Scientist: The target is a helix-turn-helix transcriptional regulator from Morganella morganii: MSLNQSDRMSLNKSAGALIRDLRKKKKISGEVLAGFVGVTQQQISRYERGETELTLGKLQEIAGFLGLSFWQFTDLLYSYHIKYINKK

The starting nanobody, numbered sequentially along its chain, is: QVQLVESGGGSVQAGGSLRLSCAASGSTSSIKWRGWFRQAPGKEREGVAALYIERGVAYYADSVKGRFTVSLDNAKNTVYLQMNSLKPEDTALYYCAALLSPSLVAVLLGEFDYWGQGTQVTVSA

Modelled complex:
Amino acid sequence: MSLNQSDRMSLNKSAGALIRDLRKKKKISGEVLAGFVGVTQQQISRYERGETELTLGKLQEIAGFLGLSFWQFTDLLYSYHIKYINKK
Amino acid sequence: QVQLVESGGGSVQAGGSLRLSCAASGSTSSIKWRGWFRQAPGKEREGVAALYIERGVAYYADSVKGRFTVSLDNAKNTVYLQMNSLKPEDTALYYCAALLSPSLVAVLLGEFDYWGQGTQVTVSA
């Protein structure tokens, strides 16, 4: 079984939204996060809007900077994704 | 299981420079961040600089940007704080610290796992 393109983009959007919400809750600017992740602020914004794919390794790195283990992030992502897709 | 020892403190006139050192020993391969903090009399301890070891990227407090530089000598497990253009308001007890997690949140809150004893820096007008 495989996901179609729409399903993959929906998961990317959920992950991006979760990253943005966690970053804002912890009062970290996109510019600061970008510097430590080693990307531009524009690229962080693209990740957060779900406009580009996140690799598992990049997700783990970002989650770590936000104070979460990879598995803590994926637990939140599951719950967040269900809520996100049910909103529209 | 990490020990940190600062050195290089002293007295200097305004406009001068000092370089602080922080030697780490013990289980140093697990360290993800090395930080510098300072505490002036009657004030709360504040973050000065932090270095993310894996990428070599540093974060600086606004009050020291452009004047202070953090660097690492991996062979000696020693982090340096080069302090240039020193001002009387830089007078404080300076601490180094180490953090074993990659958490930037912990860094910004000053929640580090290991701390040195501190070294005094005094800047006279």
């Amino acid at each position: 079984m495989s996901l179609n393109q729409s399903d993959r983009m929906s998961l990317n959007k959920s992950a991006g939204a979760l990253i943005r919400d966690l970053r804002k809750k912890k009062k970290i600017s996109g510019e600061v996060l970008a510097g430590f992740v080693g990307v531009t602020q524009q690229q962080i914004s693209r990740y957060e809007r779900g406009e580009t794919e996140l690799t598992l390794g990049k997700l783990q790195e970002i989650a770590g900077f936000l104070g979460l283990s990879f598995w803590q992030f994926t637990d939140l992502l599951y719950s967040y994704h269900i809520k996100y897709i049910n909103k529209k | 299981q990490v020990q940190l020892v600062e050195s290089g403190g002293g007295s200097v006139q305004a406009g001068g420079s000092l370089r602080l050192s922080c030697a780490a020993s013990g289980s140093t391969s697990s360290i993800k961040w090395r930080g510098w903090f300072r505490q002036a009399p009657g004030k709360e301890r504040e973050g000065v600089a932090a270095l993310y070891i894996e990428r070599g990227v540093a974060y600086y407090a606004d009050s020291v940007k452009g004047r202070f530089t953090v660097s690492l000598d991996n062979a000696k497990n020693t982090v340096y704080l080069q302090m240039n253009s020193l001002k009387p308001e830089d007078t404080a007890l300076y601490y180094c610290a180490a953090l074993l997690s990659p958490s930037l949140v912990a860094v910004l809150l000053g929640e580090f796992d290991y701390w040195g004893q501190g070294t005094q820096v005094t800047v006279s007008a």

Colleague: All structures and binding outcomes here are computed by a model rather than measured.

Scientist: What does V57A/L104I/L108I do to the nanobody?

Colleague: It is predicted to impair binding severely. Originally, Val57 in CDR2 rests on target Phe36, while CDR3's Leu104 contacts target Ile28, Phe36 and Phe65, and Leu108 meets Ile28. The mutant cannot be placed reliably, so this greasy patch may need more than hydrophobicity alone.

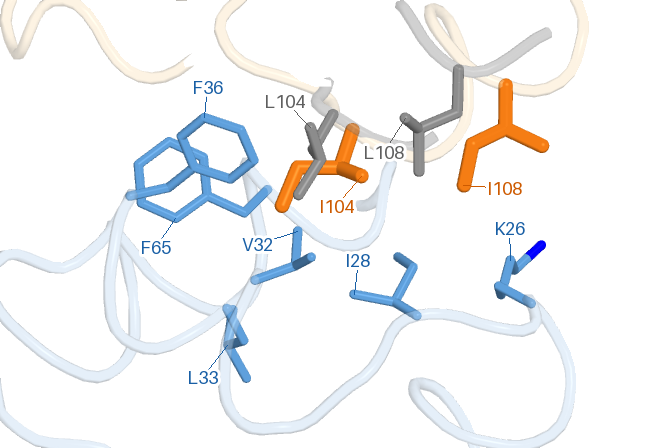
L104I and L108I near target Ile28, Phe36 and Phe65, with old side chains gray, new ones orange and target residues blue. Throughout, dashed lines are the polar contacts of just the one model drawn; the text follows the consensus of the predictions, so the two can differ.

Scientist: And Y52V/R55E/S103E?

Colleague: That is expected to hurt badly, and its pose is uncertain. In the incumbent, CDR2's Tyr52 lies against target Phe36 and Phe65, Arg55 forms a salt bridge with target Glu61, and CDR3's Ser103 only grazes the target. Losing the ring or reversing Arg55's charge could each be costly.

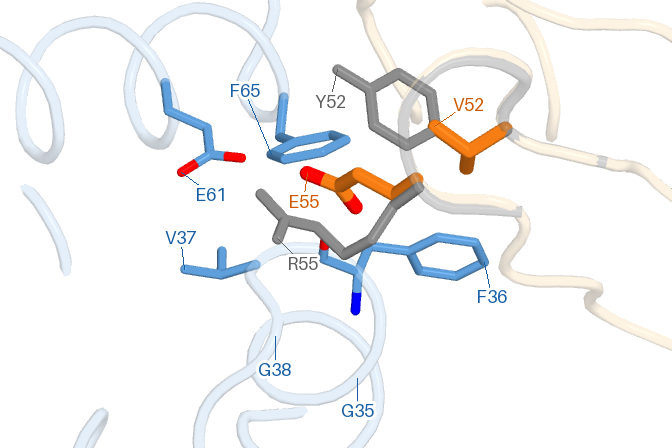
R55E and Y52V laid onto the earlier pose, near target Phe36, Glu61 and Phe65.

Scientist: How about A58R/P102W/L108Q?

Colleague: It is far less likely to bind, by the model, with no dependable placement. CDR3's Pro102 normally sits against target Gly64, where tryptophan may be too bulky. Gln108 would bring a polar group to target Ile28, and Arg58 replaces a marginal contact with target Phe36. Their effects can't be separated.

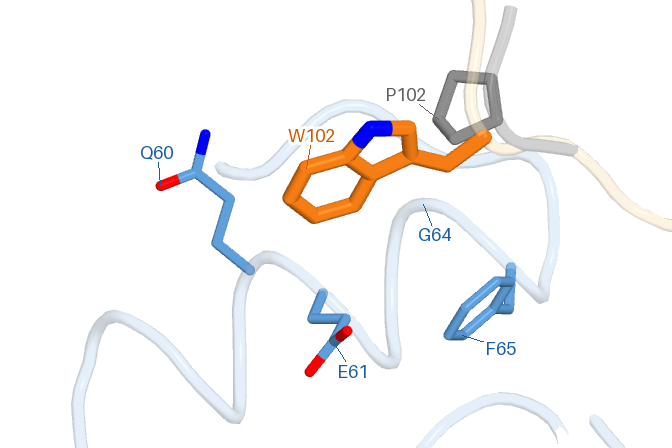
P102W near target Glu61, Gly64 and Phe65.

Scientist: What about Y52S alone?

Colleague: This mutant is predicted to bind much more weakly, and no convincing complex emerges. Serine keeps a hydroxyl but lacks the ring that meets target Phe36 and Phe65, suggesting that the aromatic packing matters.

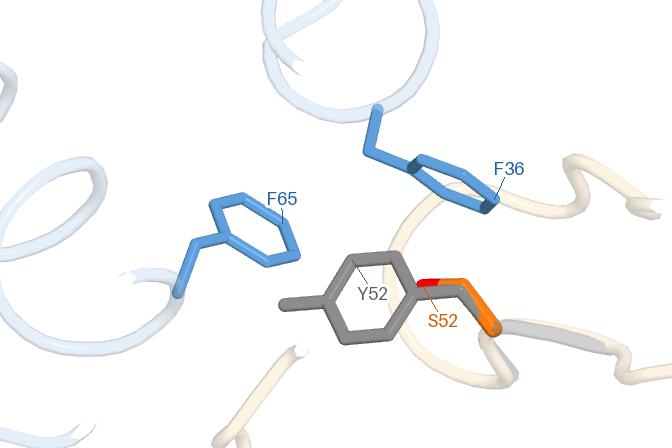
Y52S laid onto the earlier pose, beside target Phe36 and Phe65.

Scientist: And P102V/L104V/V105L, all in CDR3?

Colleague: They are expected to hurt greatly, leaving the pose unresolved. In the incumbent, Leu104 and Val105 both make backbone hydrogen bonds to target Phe65. Replacing the proline and resizing these side chains might disturb that register, or Val104 may simply be too short.

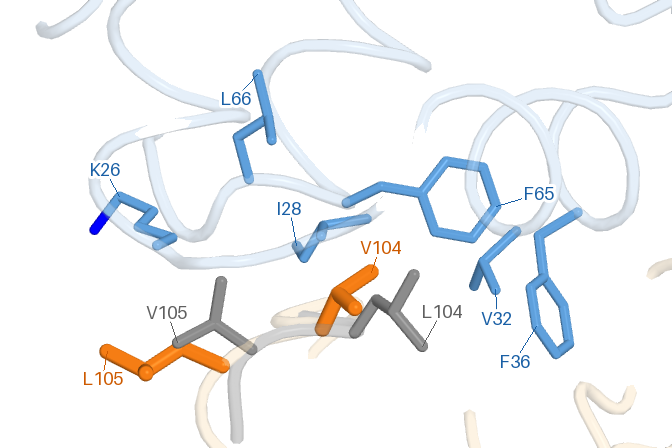
V105L and L104V laid onto the earlier pose, near target Lys26, Ile28 and Phe65.

Scientist: What happens with Y52R/R55Y/Y59T?

Colleague: The model predicts sharply impaired binding and offers no trustworthy pose. CDR2's Tyr52 and Tyr59 both lean on target Phe36. The mutant removes those rings along with Arg55's positive charge beside target Glu61, and a ring and charge at swapped positions apparently don't compensate.

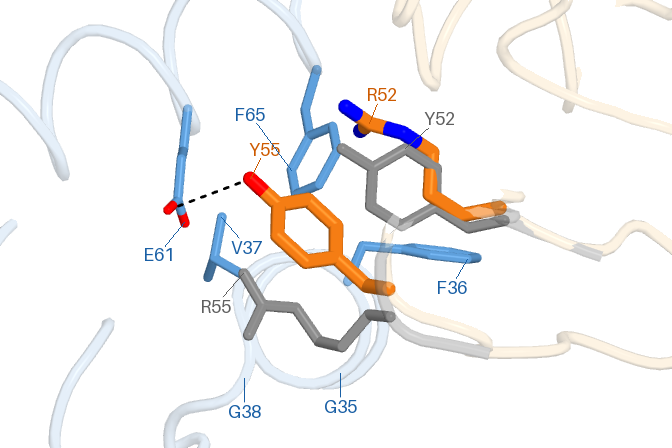
R55Y and Y52R near target Phe36, Glu61 and Phe65.

Scientist: And L104Y?

Colleague: Predicted binding is about the same. Tyr104 keeps target Ile28, Phe65 and the backbone hydrogen bond, but trades Phe36 for Val32. Binder Tyr59 gains contact with Val32, while binder Trp33 and Tyr52 lose Phe65. The changes seem to cancel, and the starting design remains the incumbent.

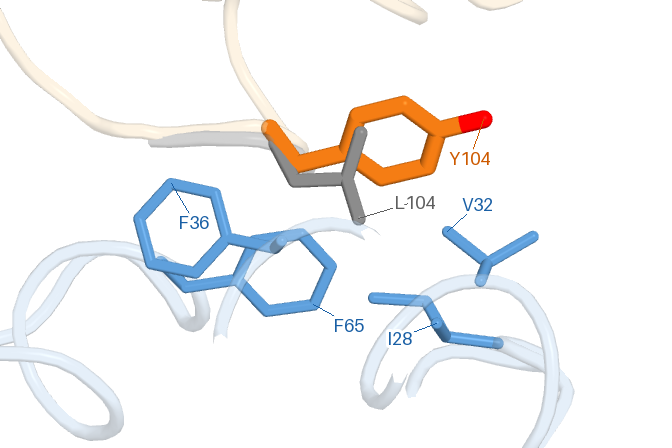
L104Y among target Ile28, Val32, Phe36 and Phe65.

Scientist: What about V57T/S103Q/L104F?

Colleague: That mutant is much less likely to bind, by the model, and its position is unclear. Since tyrosine is tolerated at 104, a ring there is an incomplete explanation. A polar Thr57 beside target Phe36, or the longer Gln103, might contribute.

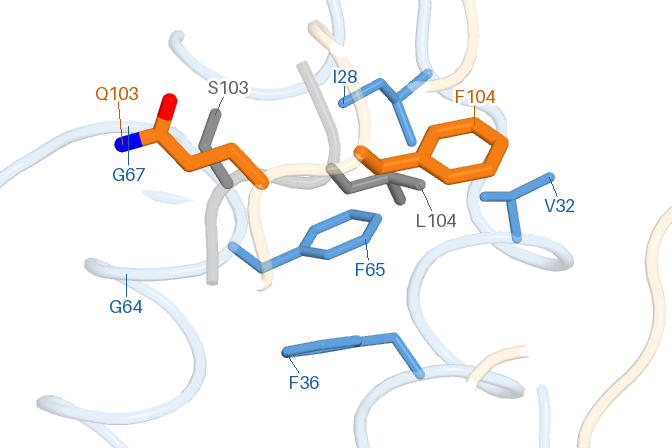
L104F and S103Q near target Ile28, Phe36, Phe65 and Gly67.

Scientist: And P102I?

Colleague: It is predicted to improve binding. Ile102 keeps proline's contact with target Gly64 and also reaches target Glu61. The extra packing may outweigh binder Glu54 coming near that same negative charge. This becomes the incumbent.

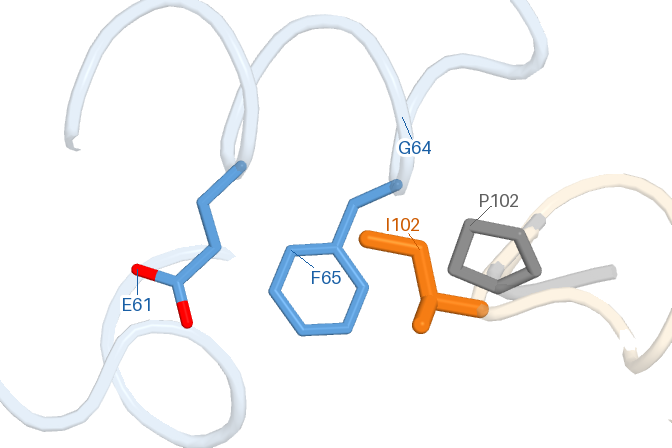
P102I beside target Glu61, Gly64 and Phe65.

Scientist: How does V57S/L104R/L108F fare?

Colleague: It is expected to hurt severely, with no credible pose. Arg104 would put a charge where leucine nestles among target Ile28, Phe36 and Phe65. That is a plausible cause, though Ser57 and Phe108 also alter hydrophobic contacts.

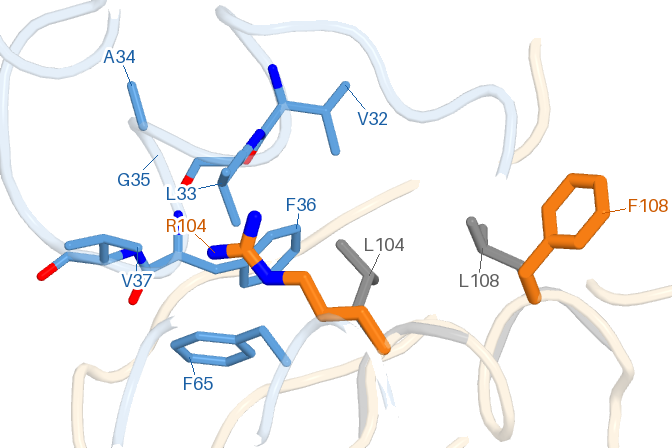
L104R and L108F laid onto the earlier pose, near target Val32, Phe36 and Phe65.

Scientist: And W33I/S103N/A106R?

Colleague: Together they are expected to help, and all three carry forward. In CDR1, Ile33 only brushes target Phe36, where tryptophan met both Phe36 and Phe65. Asn103 settles against target Gly67, while Arg106 makes no lasting contact. Binder Ala50 reaches Phe36 and Tyr52 hydrogen-bonds to target Glu61, though Arg55 and Ile102 shed some contacts. No single mutation can take the credit.

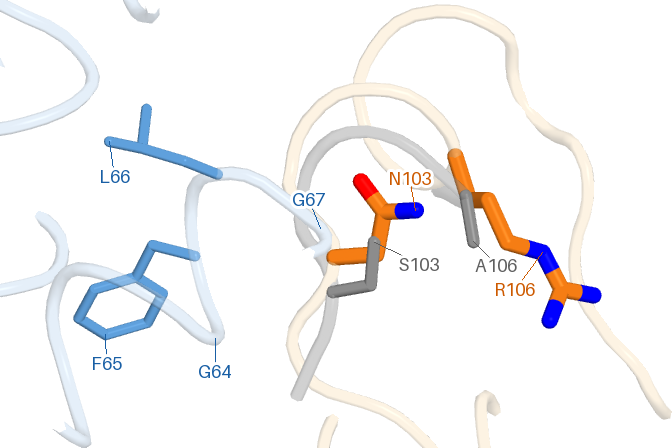
S103N and A106R near target Gly64, Phe65, Leu66 and Gly67.

Scientist: What about V57A/I102P/V105E?

Colleague: This is predicted to bind more tightly and becomes the incumbent. Val105 lay against target Lys26 and Ile28; Glu105 gives up Ile28 but adds a salt bridge to Lys26. Ala57 meets target Phe36, where valine had drifted to skimming Gly35 and Gly38. The restored Pro102 touches target Gly64 and Phe65, as isoleucine did by this stage. The charge pair is an appealing explanation, but it isn't tested alone.

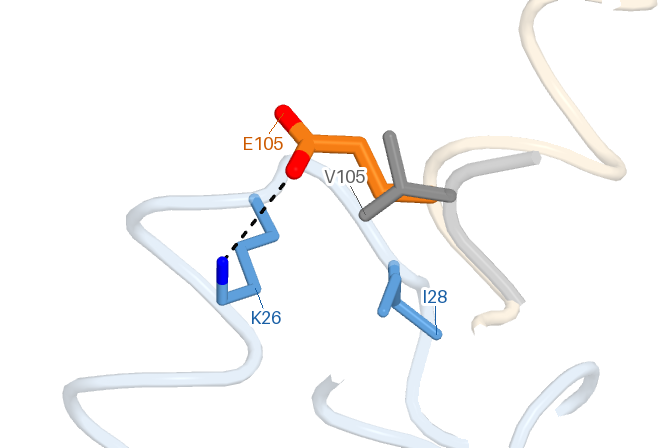
V105E beside target Lys26 and Ile28.

Scientist: And R55F/Y59L/L104W?

Colleague: Binding is predicted to be far weaker, and the model can't settle on a pose. Phenylalanine cannot reproduce Arg55's salt bridge to target Glu61 or its hydrogen bonds to the target's Phe36 and Val37 backbone. Leu59 removes a ring from target Val32 and Phe36, and Trp104 may crowd leucine's site.

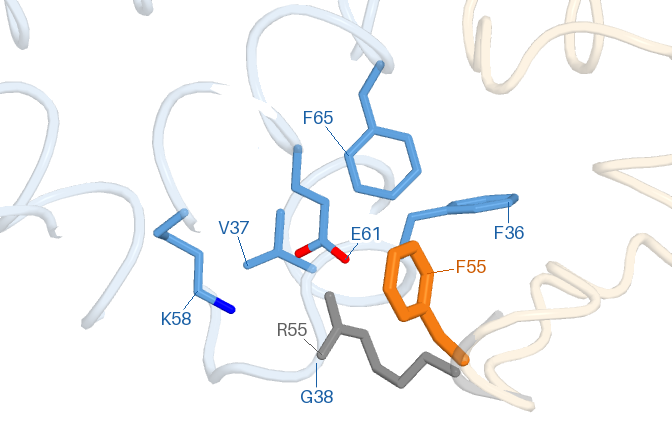
R55F laid onto the earlier pose, near target Phe36, Val37, Lys58 and Glu61.

Scientist: What does Y59F do?

Colleague: It is expected to make little difference. Phe59 keeps target Val32 and Phe36 and adds contact with Glu31, so the hydroxyl seems dispensable. The incumbent keeps Tyr59.

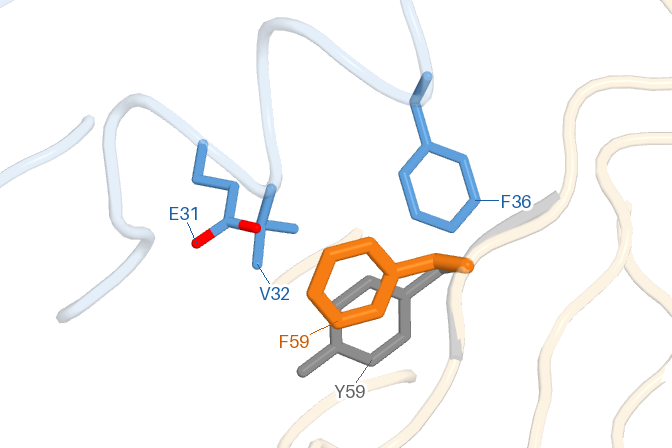
Y59F beside target Glu31, Val32 and Phe36.

Scientist: And A57Y?

Colleague: It is more likely to bind, by the model, and carries forward. Alanine touched target Phe36; tyrosine covers Gly35 too. Glycine leaves the helix surface exposed, which may suit a flat ring. The gain comes despite a lost salt bridge between binder Lys65 and target Glu31.

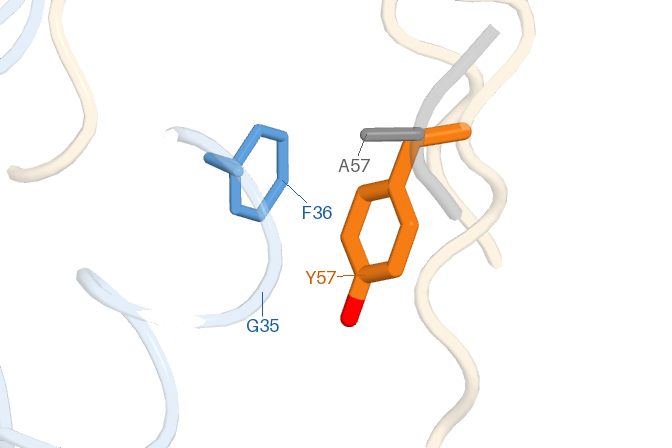
A57Y against target Gly35 and Phe36.

Scientist: What about Y57K?

Colleague: That is predicted to impair binding greatly. Lys57 leaves target Gly35 and Phe36 for Gly38. Binder Lys65 regains its salt bridge with target Glu31 and Leu108 reaches target Val32, but these apparently can't replace the ring's packing. Tyr57 stays.

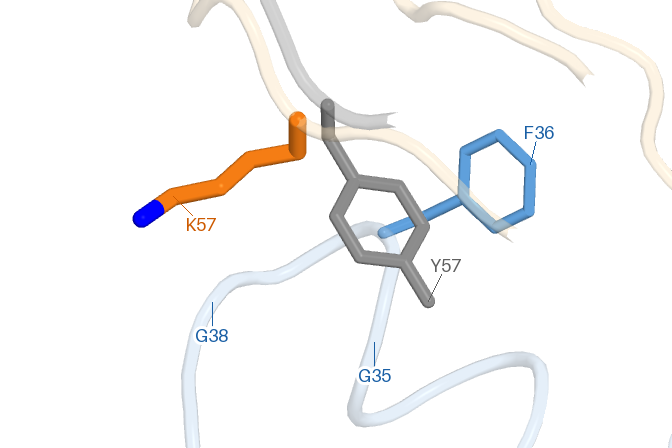
Y57K near target Gly35, Phe36 and Gly38.

Scientist: Which design is best overall?

Colleague: The one carrying W33I/V57Y/S103N/V105E/A106R. It has a confidently modelled interface and is predicted to bind far more tightly than the start: QVQLVESGGGSVQAGGSLRLSCAASGSTSSIKIRGWFRQAPGKEREGVAALYIERGYAYYADSVKGRFTVSLDNAKNTVYLQMNSLKPEDTALYYCAALLSPNLERVLLGEFDYWGQGTQVTVSA

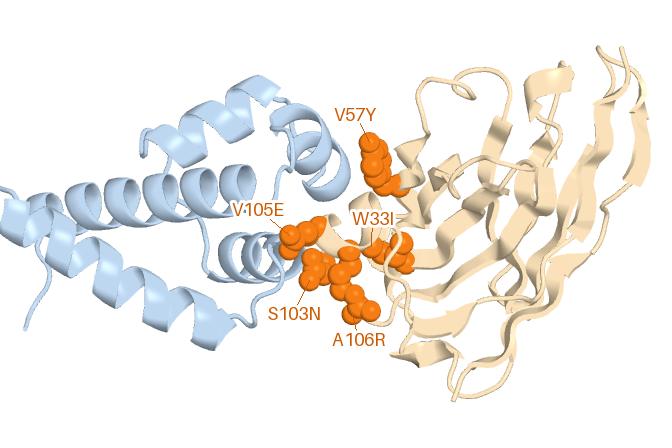
The final complex, with the target pale blue, the binder pale orange and side chains that differ from the start as orange spheres.

Scientist: So what does this target want from a binder?

Colleague: The predictions favor covering its hydrophobic patch of Ile28, Val32, Leu33, Phe36 and Phe65. CDR2 does this with rings: tyrosine at 52 and 57, and tyrosine or phenylalanine at 59. CDR3 supplies Leu104, whose backbone also bonds to target Phe65, and Leu108, although tyrosine is tolerated at 104 in the starting design. Pro102 and Asn103 fit against target Gly64 and Gly67.

At the edges, the favored design pairs opposite charges, binder Arg55 with target Glu61 and binder Glu105 with target Lys26, though neither is tested in isolation. The clearest things to avoid are serine at 52 and lysine at 57. Combined mutants also caution against replacing Arg55 or Leu108, or putting a charge at 104.